# Mutations in a minibinder against an archaeal DNA polymerase sliding clamp

The site on the Thermoprotei DNA polymerase sliding clamp posed a mixed chemical problem. Its nonpolar helical surface lay among charged side chains and beside a strand with exposed backbone groups, so a binder had to exclude water without stranding polar atoms. A 90-residue minibinder was mutated against this site. All structures and binding effects below were model predictions, not experimental findings.

Target sequence: MTVKCEAYLVEEALQSIKNALLKYLQASCKRVLAMVRLTGQRRVRIDFYGLYNYYEGTESFPRFIDAYSYAVQCTSLDTVSQVLGGVVSEGGESGYQLVLSIERFEDVCREVSIQSEEQS

Starting binder sequence: MLKDVLTEEEWKTVLKILKKLKKKYKGATIKEIEVYKILKRDVVIVDIIFEFNGKRKVDQYVIAKDGKVFEVPSHFQLIPDDSVKYEEEV

Structure prediction before any mutation:
Amino acid sequence: MTVKCEAYLVEEALQSIKNALLKYLQASCKRVLAMVRLTGQRRVRIDFYGLYNYYEGTESFPRFIDAYSYAVQCTSLDTVSQVLGGVVSEGGESGYQLVLSIERFEDVCREVSIQSEEQS
Amino acid sequence: MLKDVLTEEEWKTVLKILKKLKKKYKGATIKEIEVYKILKRDVVIVDIIFEFNGKRKVDQYVIAKDGKVFEVPSHFQLIPDDSVKYEEEV
């Protein structure tokens, strides 16, 4: 079966999964950074189940995994990983995990905090 | 055995973690305990691998220098680097 890849759907899929990650990071930033400071560890992993809770479905992609699967099929795992800012690997309860460096995580968390202050 | 490579206080803390986890997941079967000593920060990361409702799960804890225990948020894990690893199957 051939998946029909259209540029506007690829962009929609990529943006929707990226938005879910950003919402997760916004909600988790303070606790995650505290754990990183306490332990000095430089890498973290996030199970996709954590991202599913922050996913807002679209008409084309009702579930996170629908958007993710489409984006991977129509681009590549490397492209999707790059958009998410890390490396997607198999594992965890959902079967998929995102591995992030703490430097990347800190950058995203700082950006989210600035946006929140400006909107208040 | 983990109690041979941990201090008495660390081992007692691991036992408390196991009791707390078993209350949170009633009926869970503990499969493996992995401990990572982060020598540069004098902290210990503890991974508890268990089965609950037919699914394999991992909960992660941090034992701080002062002995306080922090539970790592759900669906999130620190990747222990630059550490000394010990493990025990249960």

Round 1. Benchmarked against the starting binder, the variant with valine in place of Ile38 and lysine in place of Arg41 ranked about equally for predicted binding. Strand position 38 only grazed the target with either residue. In the loop, lysine still lay against target Thr39 and Gly40 but lost the hydrogen bond to the backbone of target Arg37, which therefore seemed dispensable. Neither mutation was kept.

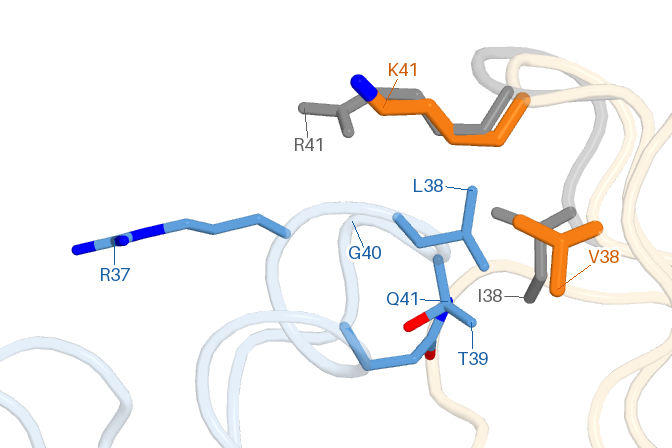
Binder mutations Ile38Val and Arg41Lys near target Arg37, Thr39 and Gly40, with old side chains gray, new ones orange and target residues blue. The close-ups each come from a single predicted structure, whose polar contacts are dashed; a bond that most other predictions lack is treated as absent in the text.

Round 2. Upon introducing tyrosine in place of both His75 and Pro80, the complex was predicted to form far less readily. Tyr75 kept the loop's backbone pairing with target Asp47 and added packing against it, while position 80 remained marginal. Binder Leu78 lost contact with target Thr39, so the bulky rings may have unsettled the segment between them. Both were discarded.

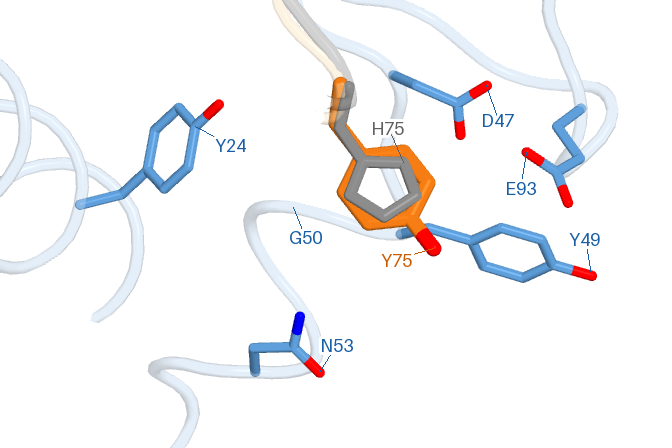
Binder mutation His75Tyr beside target Asp47, Tyr49 and Gly50.

Round 3. Our model suggested that glycine in place of Ala64, with alanine in place of Leu78, greatly hindered recognition of the target. Both strand mutations removed nonpolar bulk. Ala64 had scarcely reached the target, but Leu78 had spanned target Met35 and Thr39, and alanine reached only Met35. Binder Ile79 also lost its backbone pairing with target Arg43, suggesting a loosened anchor. The variant was dropped.

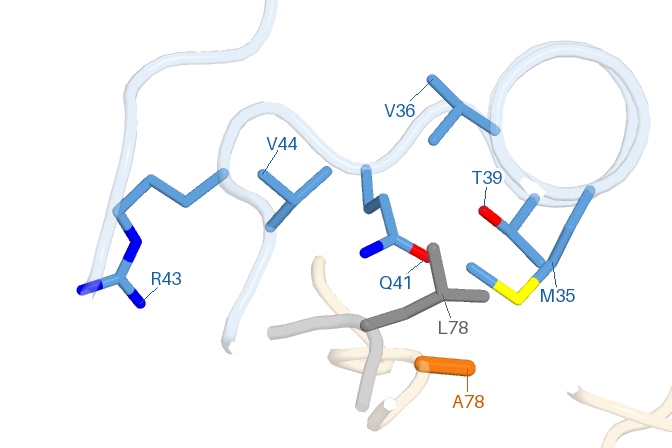
Binder mutation Leu78Ala facing target Met35, Val36 and Thr39.

Round 4. In the presence of tyrosine in place of Glu71 and methionine in place of Pro80, predicted binding appeared diminished. Strand position 71 lost its backbone hydrogen bond to target Arg31, and Met80 merely brushed target Gln41. These small contact changes did not clearly explain the decline, and the starting design was retained.

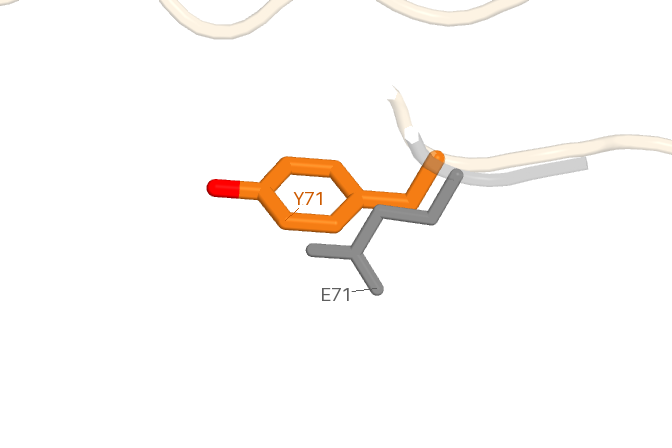
Binder mutation Glu71Tyr, with no target residue close enough to be drawn.

Round 5. Once leucine was put in place of Phe70 and histidine in place of Gln77, the predicted interaction was roughly preserved. The smaller Leu70 touched target Met35 but no longer Leu38. His77 lost a side-chain hydrogen bond to target Arg45 yet kept the backbone pairing, which may have mattered more. Neither strand mutation was adopted.

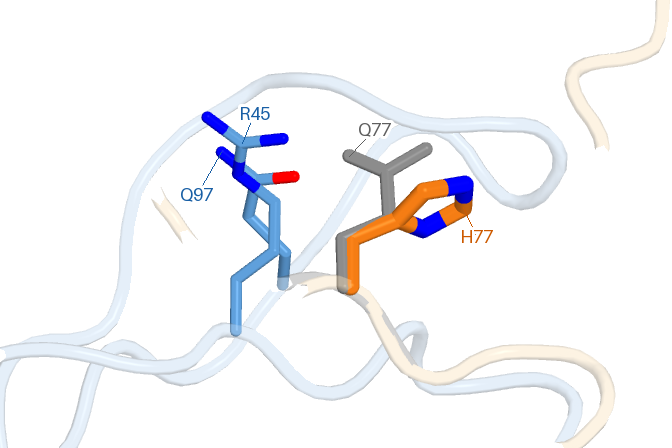
Binder mutation Gln77His beside target Arg45 and Gln97.

Round 6. Benchmarked against the best design so far, the variant with leucine in place of Val72 and glycine in place of His75 ranked higher for predicted binding. Leu72 packed on target Met35, as valine had. Gly75 gave up packing on target Tyr49 and Gly50 but still paired with the backbone of Asp47, and glycine's flexibility may have eased that pairing. Binder Arg56 also took over from Lys57 in the salt bridge to target Glu93. Both loop mutations were carried forward.

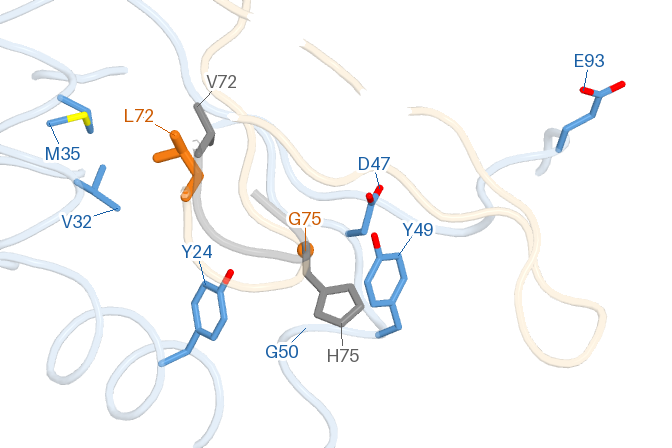
Binder mutations Val72Leu and His75Gly near target Met35, Asp47 and Tyr49.

Round 7. Upon placing isoleucine in place of Phe76 and threonine in place of Asp81, the complex was predicted to form more readily. In the round 6 design, Phe76 had touched target Tyr24, Val32, Val44, Ile46 and Phe105. Isoleucine retained only the first two, but its branched side chain may have suited the strand. In the following loop, Thr81 added a side-chain hydrogen bond to target Gln41. Either could have been responsible, and both were carried forward.

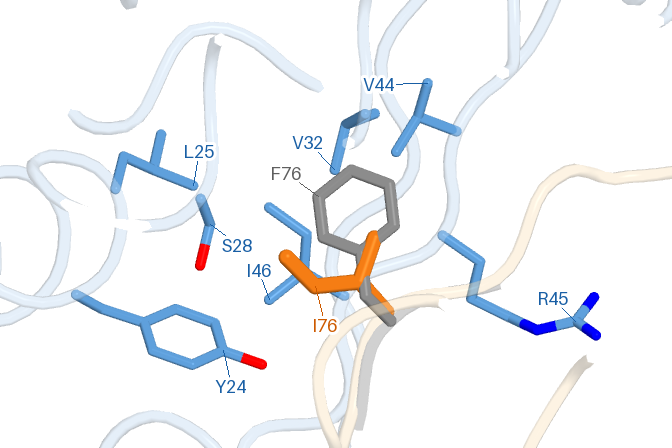
Binder mutation Phe76Ile among target Tyr24, Val32, Val44 and Ile46.

Round 8. Our model suggested that leucine in place of both Ile38 and Arg56 had little effect on recognition. Leu38 gained packing on target Thr39. Strand residue Leu56 rested against target Glu93 and Ser94 without arginine's salt bridge or hydrogen bond. Those bonds may have added little, as is common where water competes. Neither mutation was kept.

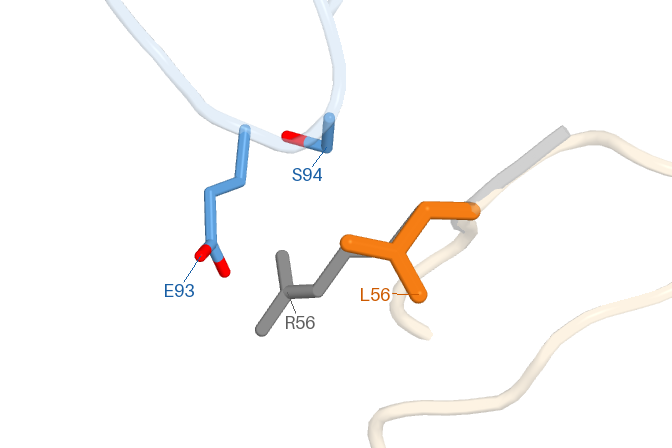
Binder mutation Arg56Leu beside target Glu93 and Ser94.

Round 9. In the presence of valine in place of Ala64 and histidine in place of Gly75, predicted binding appeared diminished. Val64 gained packing on target Leu38, and His75 returned to target Tyr49 and Gly50. However, binder Gln77 lost its side-chain hydrogen bonds to target Arg45 and Asp47, suggesting a shift in the paired strand. Both mutations were rejected.

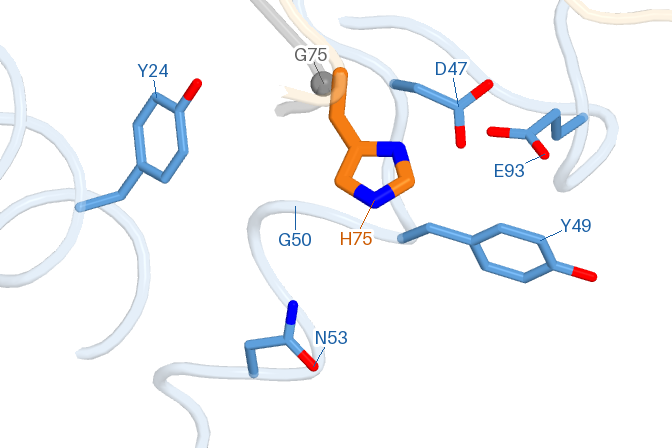
Binder mutation Gly75His near target Asp47, Tyr49 and Gly50.

Round 10. Once tyrosine was put in place of Phe70 and histidine in place of Gly75, the predicted interaction was undermined. Tyr70 reproduced phenylalanine's packing on target Met35 and Leu38, while binder Gln77 again lost its bond to target Asp47. Histidine, shared with round 9, was the likelier cause, although it was never tested alone. The variant was dropped.

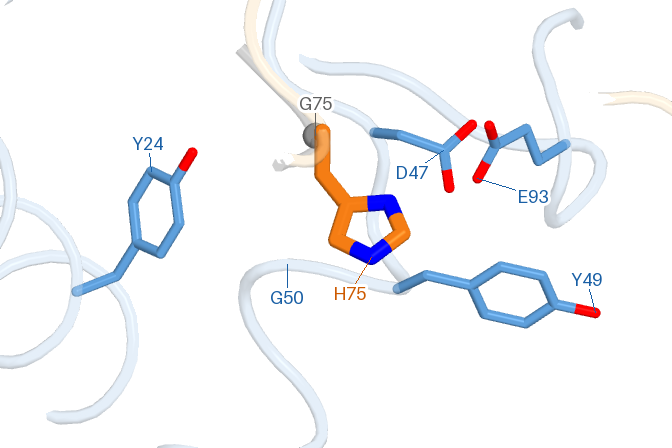
Binder mutation Gly75His beside target Tyr24, Asp47 and Tyr49.

Round 11. Benchmarked against the best design so far, the variant with tryptophan in place of Pro73 and leucine in place of Gln77 ranked lower for predicted binding. Loop residue Pro73 had rested on target Ser28, Arg31 and Val32. Tryptophan added target Tyr24 and Ala27 but lost Val32, as did binder Ile76. Leu77 could not form side-chain hydrogen bonds to target Arg45 and Asp47. Lost loop rigidity or lost polarity could have contributed, and neither mutation was kept.

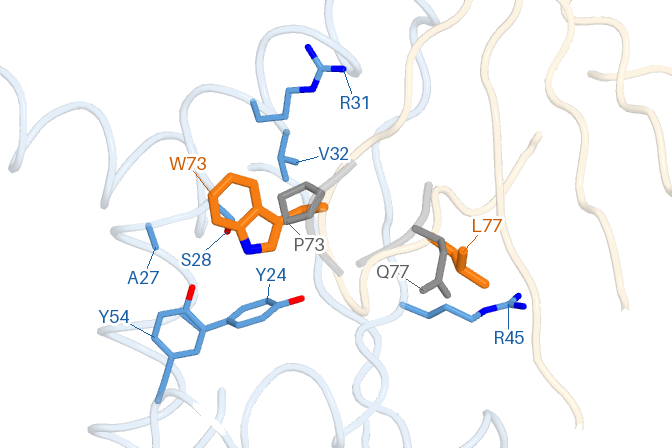
Binder mutations Pro73Trp and Gln77Leu near target Ser28, Arg31, Val32 and Arg45.

Round 12. Upon introducing alanine in place of Arg41 and lysine in place of Arg56, the complex was predicted to form about as readily. The hydrogen bond to the backbone of target Arg37 and the salt bridge to target Glu93 both disappeared, while packing persisted. Again neither arginine seemed essential, though the best design so far was retained.

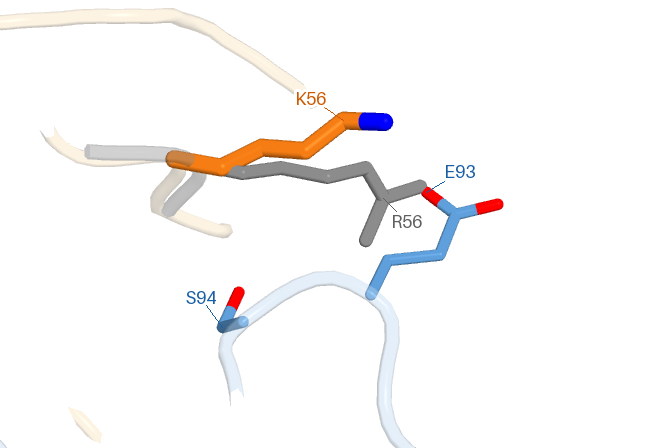
Binder mutation Arg56Lys beside target Glu93 and Ser94.

Round 13. Our model suggested that threonine in place of Val62, with alanine in place of Glu71, left recognition about the same. Strand residue Thr62, similar in shape to valine, traded target Met35 and Thr39 for Leu38. Ala71 kept the backbone hydrogen bond to target Arg31, so the acidic side chain appeared unnecessary. Neither was adopted.

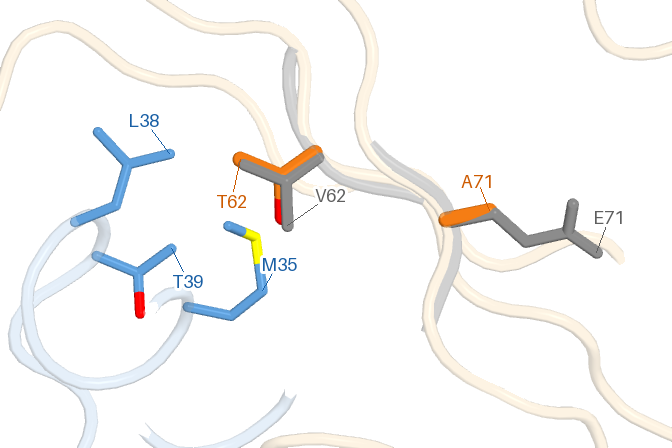
Binder mutations Val62Thr and Glu71Ala, with target Met35, Leu38 and Thr39.

Round 14. In the presence of tyrosine in place of Glu71 and asparagine in place of Pro73, predicted binding appeared diminished. Tyr71 lost the backbone bond to target Arg31, and polar Asn73 abandoned proline's seat on the target helix. As in round 11, binder Ile76 lost target Val32, suggesting that proline positioned this segment. Tyr71 had also accompanied a decline in round 4, however. Both were discarded.

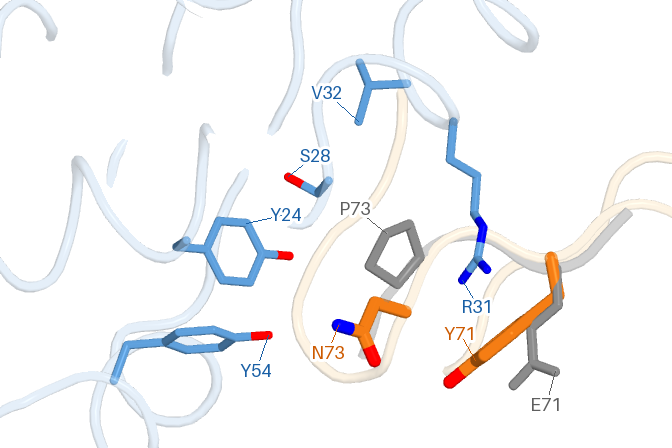
Binder mutations Glu71Tyr and Pro73Asn, with target Ser28, Arg31 and Val32.

Round 15. Once glutamine was put in place of Gly75 and valine in place of Ile76, the predicted interaction was undermined. Gln75 added packing on target Asp47, Tyr49 and Gly50, but binder Gln77 again lost its bond to Asp47. The shorter Val76 exchanged target Tyr24 for Ile46. The result fitted a preference for glycine at 75, though valine may have shared the cost. Neither was kept.

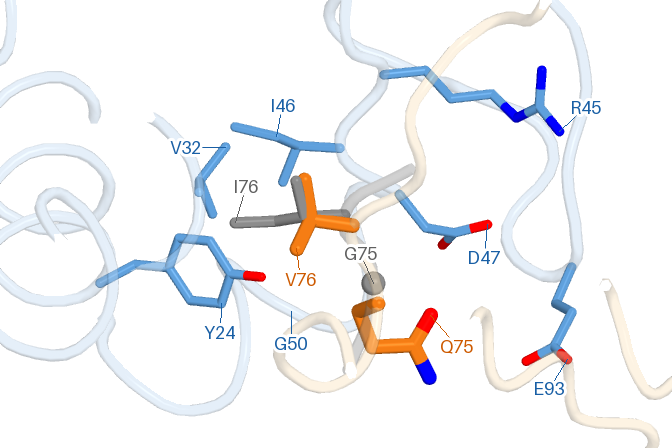
Binder mutations Gly75Gln and Ile76Val near target Tyr24, Val32, Ile46 and Asp47.

Round 16. Benchmarked against the best design so far, the variant with glutamate in place of Gln77 and isoleucine in place of Leu78 ranked lower for predicted binding. Glu77 formed a salt bridge with target Arg45 but lost the bond to target Asp47, whose like charge may have repelled it. Ile78 kept target Met35, Val36 and Gln41 but, like alanine earlier, missed Thr39. The variant was rejected.

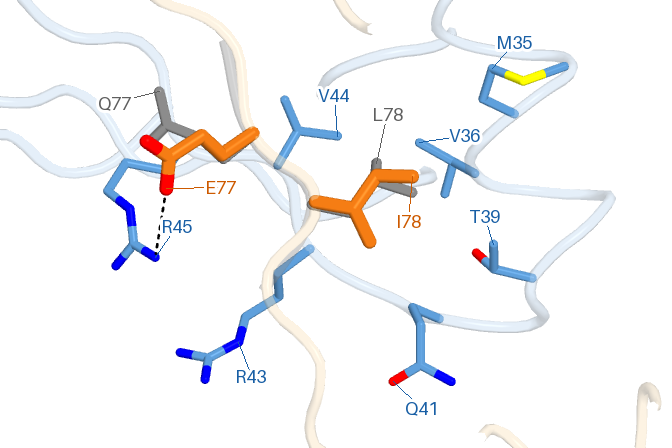
Binder mutations Gln77Glu and Leu78Ile near target Met35, Thr39 and Arg45.

Round 17. Upon introducing lysine in place of Arg41 and aspartate in place of Glu71, the complex was predicted to form about as readily. Both charges were conserved, but the hydrogen bonds to target Arg37 and Arg31 were lost. Losing the Arg31 bond was thus unlikely to explain the Tyr71 results by itself. Neither mutation was adopted.

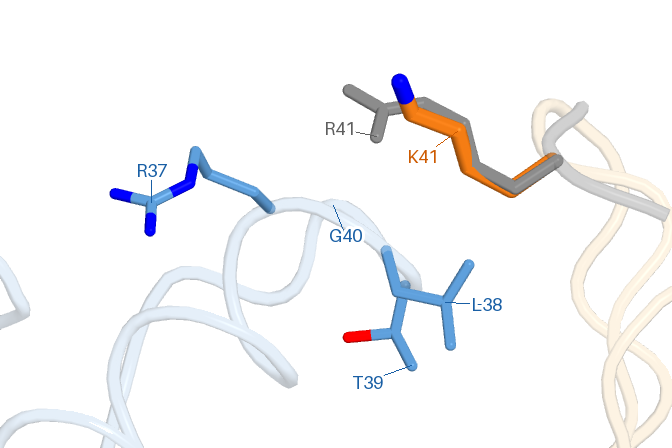
Binder mutation Arg41Lys near target Arg37, Thr39 and Gly40.

The best design overall came from round 7 and carried Leu72, Gly75, Ile76 and Thr81. It ranked above the starting binder for predicted binding, and its interface was modelled with confidence.

Final binder sequence: MLKDVLTEEEWKTVLKILKKLKKKYKGATIKEIEVYKILKRDVVIVDIIFEFNGKRKVDQYVIAKDGKVFELPSGIQLIPTDSVKYEEEV

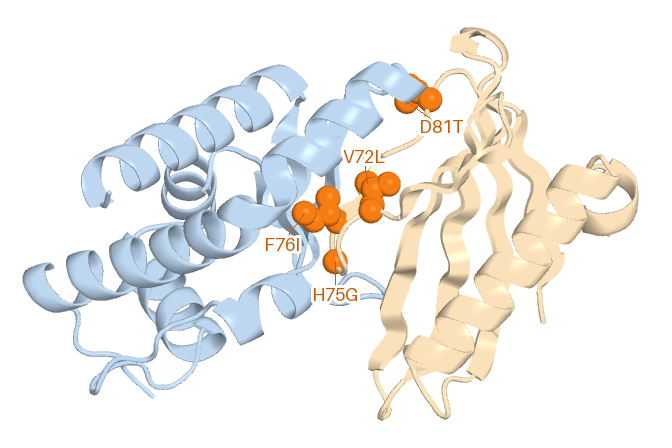
The final complex, with the target pale blue, the binder pale orange and side chains that differ from the start as orange spheres.

The predictions favored a binder whose residues 75, 77 and 79 paired through their backbones with target Asp47, Arg45 and Arg43, while nonpolar side chains covered the target helices. Binder Leu72 lay on target Met35, Pro73 and Ile76 on target Val32, and Leu78 reached from target Met35 to Thr39. The preferred polar residues were glutamine at binder position 77, where histidine was tolerated earlier, and threonine at 81, bonded to target Gln41. Binder positions 38, 41, 56 and 62 were permissive.

Because mutations came in pairs, individual preferences remained inferences. With that limit, the predictions favored glycine at binder position 75, even though larger residues touched more of the target. They argued against replacing binder Pro73 or Leu78, and against tyrosine at 71, leucine or glutamate at 77, and bulky residues at 80.